Designing an antibody Fv against a DUF2188 domain protein

The target, a DUF2188 domain-containing protein from Nonomuraea dietziae: MAGQANSRDVVQRPDGSWAVTRPDGERALFTAETQAEAVKRASELLQRDGGGELRVHGTDGKVRDQRTIAPGNDPVPPKG

The starting Fv: VH: EVQLQQSGAELVRPGALVKLSCKASGFTFRNAGIHWVKQRPEQGLEWIGWIEVHTGTTIYDPRFRGKASITADTSSNTAYLQLSSLTSEDAAVYYCATGLYLGDDALAYWGQGTTLTVSA VL: DIQMTQSPSSLFASLGGKVTITCKASQDIKNELAWFQHKPGKGPRLLIHYASKLHPGIPSRFSGSGSGRDYSFSISNLEPEDIATYYCLQYLNKDTFGGGTKLEIK

A model of the two together, with the target as the first chain:
Amino acid sequence: MAGQANSRDVVQRPDGSWAVTRPDGERALFTAETQAEAVKRASELLQRDGGGELRVHGTDGKVRDQRTIAPGNDPVPPKG
Amino acid sequence: EVQLQQSGAELVRPGALVKLSCKASGFTFRNAGIHWVKQRPEQGLEWIGWIEVHTGTTIYDPRFRGKASITADTSSNTAYLQLSSLTSEDAAVYYCATGLYLGDDALAYWGQGTTLTVSA
Amino acid sequence: DIQMTQSPSSLFASLGGKVTITCKASQDIKNELAWFQHKPGKGPRLLIHYASKLHPGIPSRFSGSGSGRDYSFSISNLEPEDIATYYCLQYLNKDTFGGGTKLEIK
Repeated sequence: MAGQANSRDVVQRPDGSWAVTRPDGERALFTAETQAEAVKRASELLQRDGGGELRVHGTDGKVRDQRTIAPGNDPVPPKG
Repeated sequence: EVQLQQSGAELVRPGALVKLSCKASGFTFRNAGIHWVKQRPEQGLEWIGWIEVHTGTTIYDPRFRGKASITADTSSNTAYLQLSSLTSEDAAVYYCATGLYLGDDALAYWGQGTTLTVSA
Repeated sequence: DIQMTQSPSSLFASLGGKVTITCKASQDIKNELAWFQHKPGKGPRLLIHYASKLHPGIPSRFSGSGSGRDYSFSISNLEPEDIATYYCLQYLNKDTFGGGTKLEIK
């Protein structure tokens, strides 16, 4: 992986739903009624994408939790 | 069973407007993103745009801005593609598609396609 | 916007053989790439997503690989039902199809 870390952000939308976004995307990847559902989906996406950082924002927009997500069971093999 | 049932073939005249429909079943339509794709034999598949169903928010390929308008009606679980100012270049098969989630654009589920013919 | 360059535009192959199709993106698409089979009169069929993950129900003779900007798709042990046009799709941003590859078997 040429030095780029994947990331997904979980943010609350004005209508109270929770969205998963990525830094360079124009659209939400999905929304859910609860933060927990959005976190679960964001984790699944990061696992598929070779791992990375999951950032969970509070209702004030600030990062409240950040996790490193490992790759899933279909490995992107690390060299060595 | 996930299904996208599209409206029947259309024969229209140049300059007219047409509205194609895509009725969804077997998944939670409100939570979905619905895509529209144009297929012409020599131009292959072209992505037109996408709608976030519950907000009505749309994103279009620049080539289709001003041509296409995508809407959705959650009361009928139906997405629509409206094409305006029709020309022979708009004659094609039009598909709706979904990956069931807003940004899951692998597009695992497709409608059967609607053939649009434009004749003078 | 992201451009996809798919090669070749057409292929001729023999039953039982193997073919390989490539797609190159104008930027890193982070494995957000799918491969589709399209036959006349039917909607496209998803074969592979996330560059290399076989969609459920798709035979293992279909495969995908690659990363960054460069992706490949292969069909081994070619069968008559594999006659079709194949497309890559990037879905990182504003979805873009490759130009397609028409596969014919002689």

The site is rich in arginine. In the starting design, VH E52 forms a salt bridge with target R13, VH D104 with R41, VL E32 with R8 and R22, and both VH D105 and VL D95 with R27. In CDR-H3, VH Y101 and VH L102 lie against the target strand spanning L29 to T31.

Binder residues carry VH or VL, unprefixed residues are the target's, and numbering is sequential along each chain. All structures and binding effects are computed, with nothing measured experimentally. Each round mutates the parent, the best design so far.

Q: How should VH D105E with VL Y91L rank against the parent?

A: About level in predicted binding, so the parent stays. The longer acid at VH 105 gives up the R27 salt bridge and only grazes R48. VL 91 keeps its hydrogen bond to R22, made through the backbone rather than the ring.

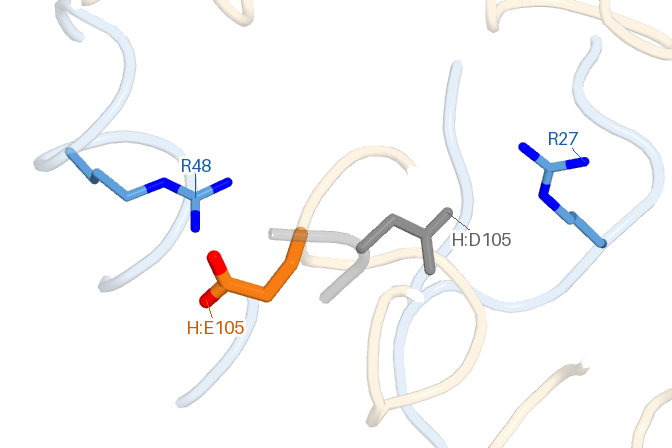
VH D105E near R27 and R48, with the old side chain gray, the new one orange and target residues blue. These views use one predicted model apiece and draw its polar contacts as dashes; some don't hold up in repeat predictions, and the text doesn't count them.

Q: Does the variant with VL H49Y and VL L92I bind more tightly than the parent?

A: Yes, it is predicted to, and it becomes the parent. Framework residue VL Y49 rests against R48, which histidine only brushed, while VL I92 keeps contact with R22 but loses a backbone hydrogen bond. VH D104 and VL K53 also gain hydrogen bonds to R48. Better engagement of that arginine may explain the gain, though neither mutation is tested alone.

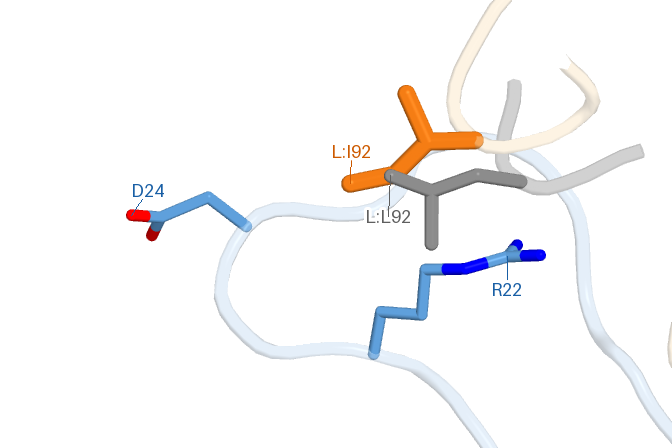
VL L92I beside R22 and D24.

Q: Is VH N31Y with VL Y49H likely to strengthen binding?

A: No, it is expected to weaken it. VH Y31 reaches S17 and T31 to E33, where asparagine had no lasting contact. But VL H49 lets go of R48, and VH L102 loses its backbone hydrogen bond with L29. These losses apparently outweigh the new packing.

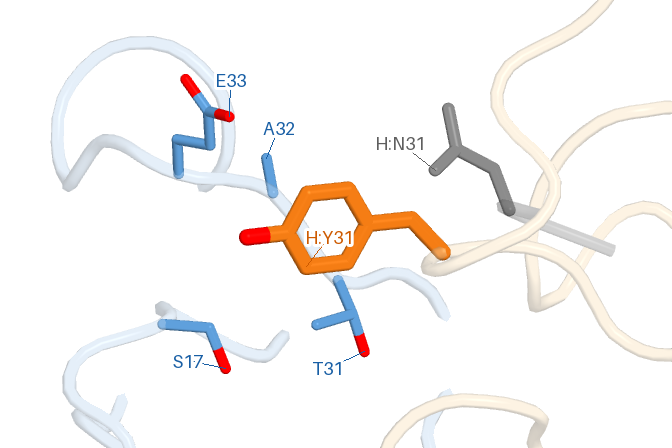
VH N31Y with S17, T31, A32 and E33.

Q: Where does VL Y91K with VL K94Y rank?

A: Far below the parent in the prediction, with no reliable binding pose. VL K94 had no stable contact, while the VL Y91 backbone bonded to R22 and R27. Those arginines may repel a lysine.

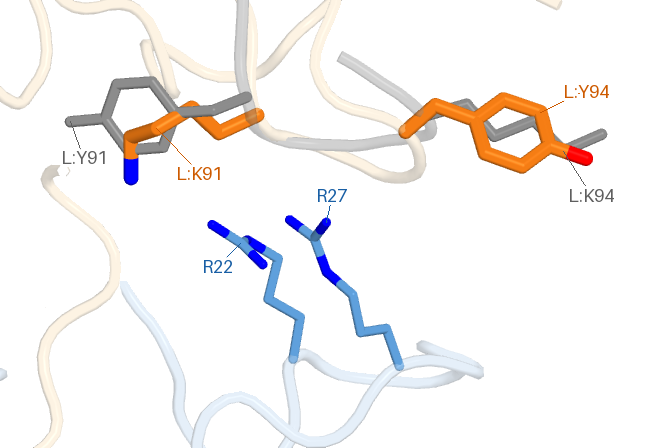
VL Y91K and VL K94Y, shown with R22 and R27.

Q: Do VL P56L and VL Y91L make binding tighter?

A: No, modelled binding is weaker. VL 56 stays out of contact, and VL 91 trades its backbone hydrogen bonds to R22 and R27 for packing against R22. The Fv shifts, gaining a salt bridge from VH D105 to R22 but losing the VH L102 backbone bond with L29, seemingly a poor exchange.

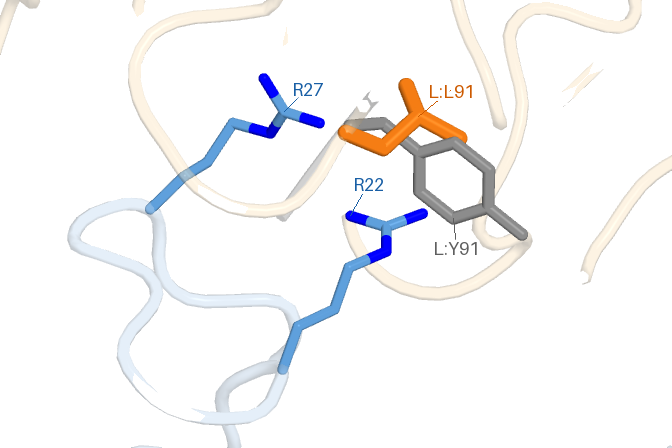
VL Y91L near R22 and R27, with the old binder laid onto the new pose.

Q: Are VH I59H, VH Y101I, VH L102W and VL Y49Q likely to help?

A: No, predicted binding is far weaker, and the Fv cannot be placed with confidence. All the replaced residues provided packing: VH I59 against E26 and R27, VH Y101 against F30 and R41, VH L102 along the strand, and VL Y49 against R48. No single loss can take the blame.

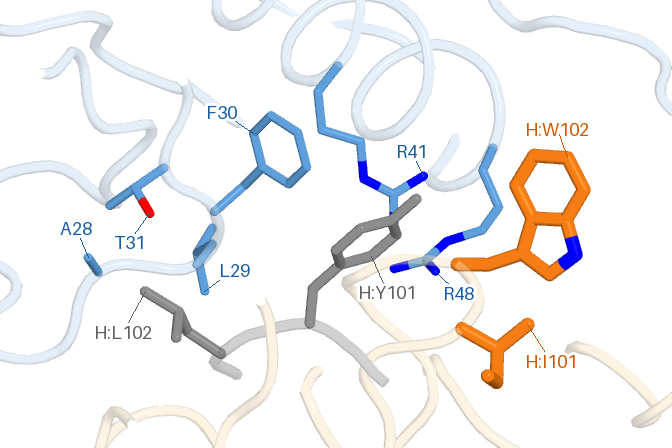
VH L102W and VH Y101I on the earlier pose, near A28 to T31, R41 and R48.

Q: How does the combination of VH H54N, VH D105S, VL Y49E and VL D95F rank?

A: Far below the parent, as computed. The VH mutations remove only glancing contacts. VL F95 still touches R27 but cannot form the aspartate's salt bridge, and VL E49 loses R48 despite its complementary charge. The backbone bond from VH L102 to L29 also disappears.

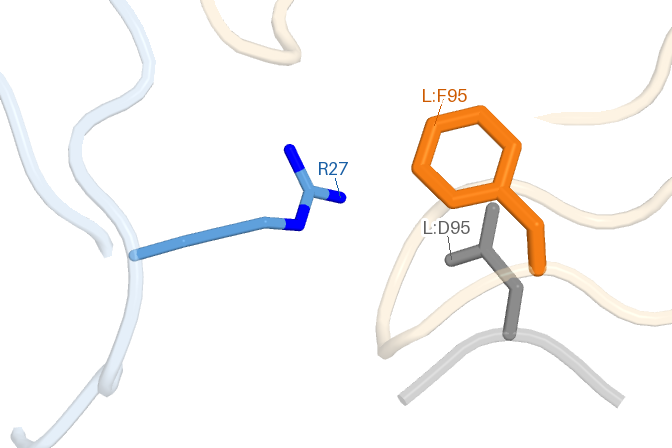
VL D95F beside R27.

Q: Does the Fv bind more tightly with VH L102Y, VH G103V, VL E32D and VL Y91E?

A: No, far less tightly by prediction, with no dependable pose. VH L102 and VH G103 sat by A28 and L29, where added bulk may not fit. VL E32 and VL Y91 both held R22, so that region could suffer too.

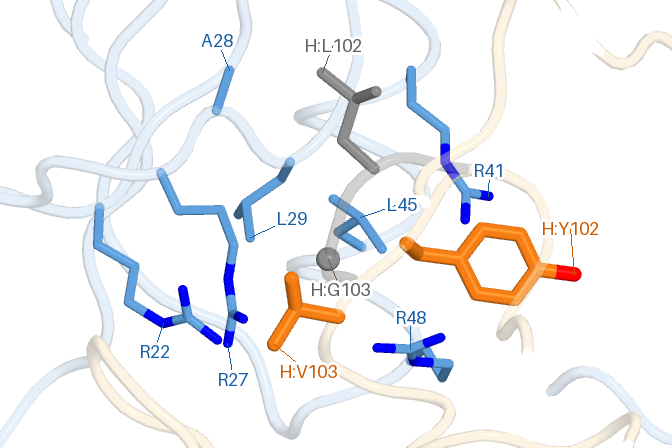
VH L102Y and VH G103V on the earlier pose, with target residues including R27, A28 and L29.

Q: Are VH R30T, VH H54E, VH T55F and VH L102D likely to strengthen binding?

A: No, they are expected to weaken it greatly, and the pose is uncertain. The first three positions touched the target lightly at most. VH L102 lay against A28, L29 and F30, so a charge on that nonpolar patch is a plausible cause.

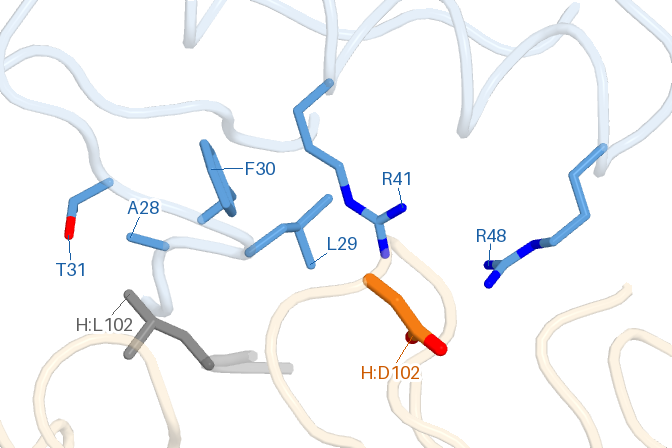
VH L102D on the earlier pose, near A28 to T31, R41 and R48.

Q: Where do VH G103K, VL E32R, VL Y49T and VL Y50W put the design?

A: Far below the parent in predicted binding, without a trustworthy pose. VL E32 paired with R8 and R22, and VH G103 lay near R22 and R27, so both new positive charges risk repulsion. The tyrosines that contacted R48, N6 and D49 are gone as well.

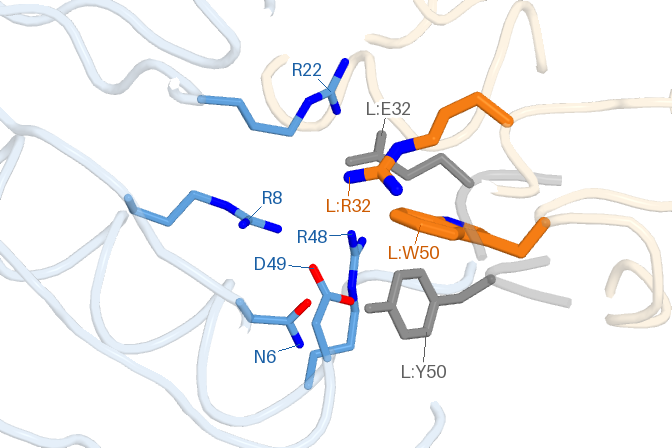
VL E32R and VL Y50W with N6, R8, R22, R48 and D49.

Q: Does VH L102A alone tighten binding?

A: No, computed binding is far weaker, and no convincing pose emerges. Alanine can make the same backbone hydrogen bond as leucine but offers much less surface to A28, L29 and F30. This parent seems to need that packing to seat CDR-H3.

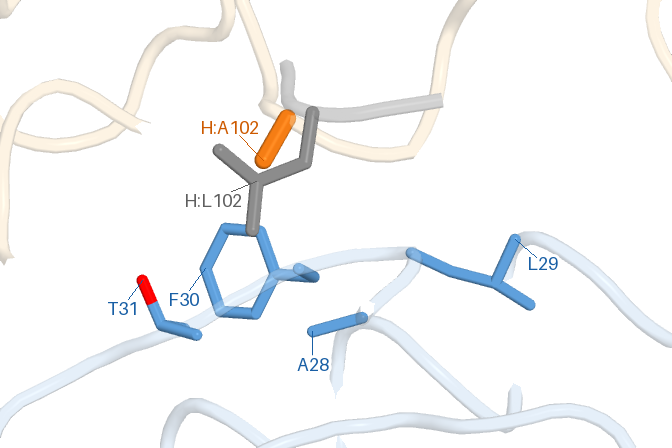
VH L102A with A28, L29, F30 and T31.

Q: Is VL E32D likely to strengthen binding?

A: No, it is predicted to weaken it. Glutamate bridged R8 and R22, whereas aspartate keeps only the R22 salt bridge. The charge is unchanged, so the shorter reach probably matters.

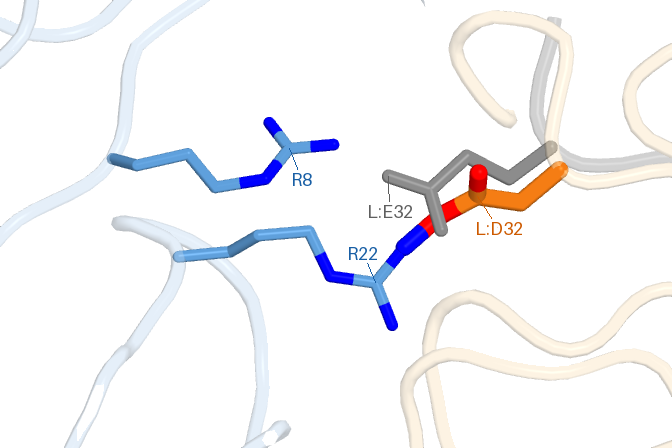
VL E32D with R8 and R22.

Q: How should VH L102F rank against the parent?

A: Below it, by prediction. Phenylalanine leaves the strand for R41 and P75 as the pose shifts. VH R30 gains a salt bridge with E33, but VH Y101 loses F30 and VH D104 loses its bonds to R41 and R48. The ring appears to fit leucine's niche poorly.

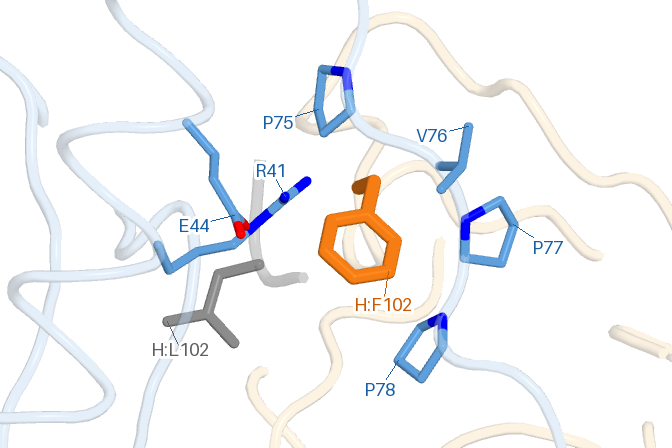
VH L102F near R41, E44 and P75 to P78, with the old binder laid onto the new pose.

Q: Do VH I59Y, VL Y50W, VL Y91V and VL D95Y give tighter binding?

A: No, modelled binding is far weaker, and the pose is unresolved. VH I59, VL Y91 and VL D95 all contacted R27, while VL Y50 hydrogen-bonded to N6 and the D49 backbone. Removing the acid and reshaping its neighbours may leave R27 poorly accommodated.

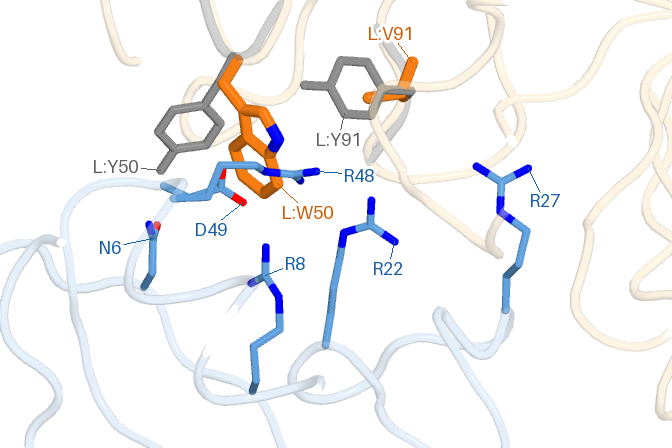
VL Y50W and VL Y91V on the earlier pose, with target residues including N6, R22, R27 and D49.

Q: Is VH G103D with VH D105S likely to help?

A: No, binding is expected to weaken. Where glycine made only light contact, VH D103 forms salt bridges with R41 and R48 and takes over the L29 backbone bond from VH L102. VH 105 remains peripheral. Yet VH Y101 loses F30 and VH D104 loses L29, and the new charge pairs may not repay that packing.

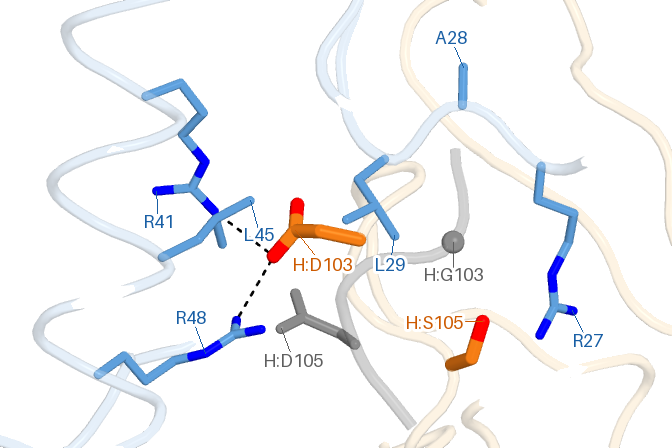
VH G103D and VH D105S with R27 to L29, R41, L45 and R48.

Q: How does the combination of VH N31Y, VH H54R, VH L100P and VH L102G rank?

A: Above the parent in predicted binding, and it becomes the new parent. In a shifted pose, the formerly idle VH 31 packs along F30 to E33 and hydrogen-bonds to T31, E33 and E37. VH R54 replaces faint contacts with a T31 hydrogen bond and an E33 salt bridge, and VH R30 engages the same pair. VH P100 newly meets R48.

Meanwhile, VH G102 gives up leucine's contacts and VH D104 loses its R41 salt bridge. CDR-H1 and CDR-H2 seem to compensate by gripping the strand farther along, though no mutation can be credited alone.

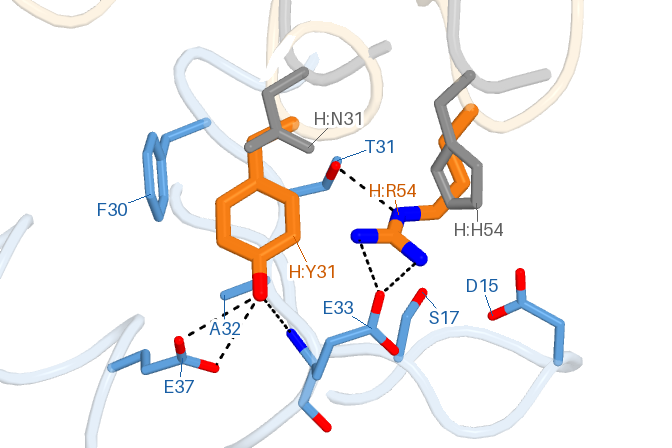
VH N31Y and VH H54R with D15, S17, F30 to E33 and E37.

Q: Does VL Y49H make this parent bind more tightly?

A: Yes, by prediction, and it is kept. Histidine preserves tyrosine's packing against R48 and adds a hydrogen bond to D49, while VL P56 gains contact with P75. The same mutation lost R48 in round three, so its value probably depends on the pose.

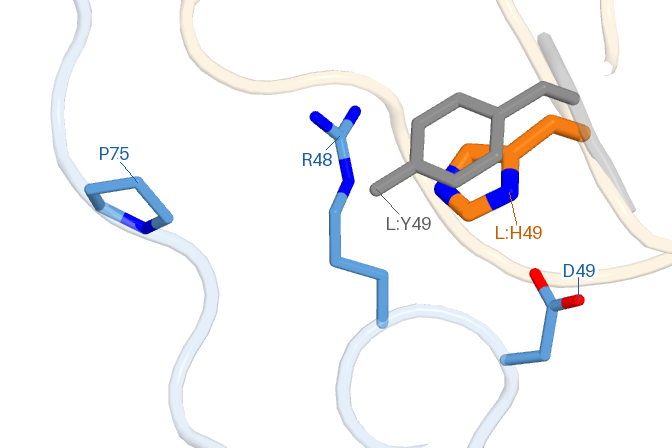
VL Y49H with R48, D49 and P75.

This design is the best overall, predicted to bind far better than the start. It carries VH N31Y, VH H54R, VH L100P, VH L102G and VL L92I, with VL 49 back at histidine.

Its sequence: VH: EVQLQQSGAELVRPGALVKLSCKASGFTFRYAGIHWVKQRPEQGLEWIGWIEVRTGTTIYDPRFRGKASITADTSSNTAYLQLSSLTSEDAAVYYCATGPYGGDDALAYWGQGTTLTVSA VL: DIQMTQSPSSLFASLGGKVTITCKASQDIKNELAWFQHKPGKGPRLLIHYASKLHPGIPSRFSGSGSGRDYSFSISNLEPEDIATYYCLQYINKDTFGGGTKLEIK

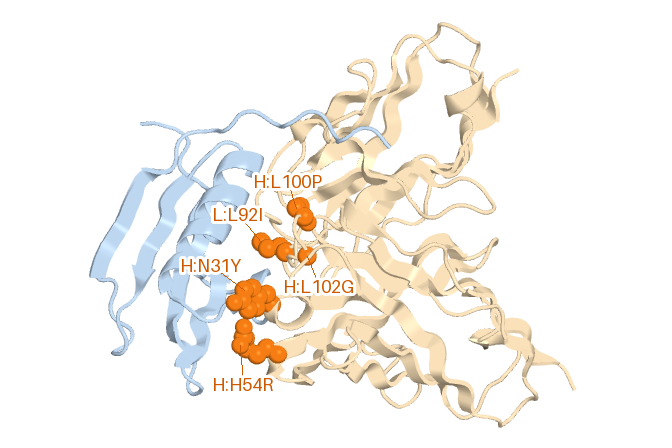
The final complex, with the target pale blue, the binder pale orange and side chains that differ from the start as orange spheres.

The predictions favor a binder that meets the target's arginines with well-placed acids: VH E52 for R13, VH D104 and VL D95 for R27, and a glutamate at VL 32 long enough for both R8 and R22. Packing surrounds these pairs, with VH W50 and VH I59 against R27, VH Y101 against R41, and VL Y50 against N6 and D49. VH P100 and VL H49 cover R48.

They also favor a firm hold on the strand from L29 to E33. In the earlier pose, that calls for leucine at VH 102, where both alanine and phenylalanine fare worse. In the final pose, glycine is tolerated there, VH D104 bonds to the L29 backbone, tyrosine at VH 31 lies along the strand, and arginines at VH 30 and VH 54 pair with E33.

The changes to avoid, judging mostly from combined mutations, are positive charges near R22 and R27, loss of the acid at VL 95, replacement of VL Y91, and removal of strand packing without a substitute.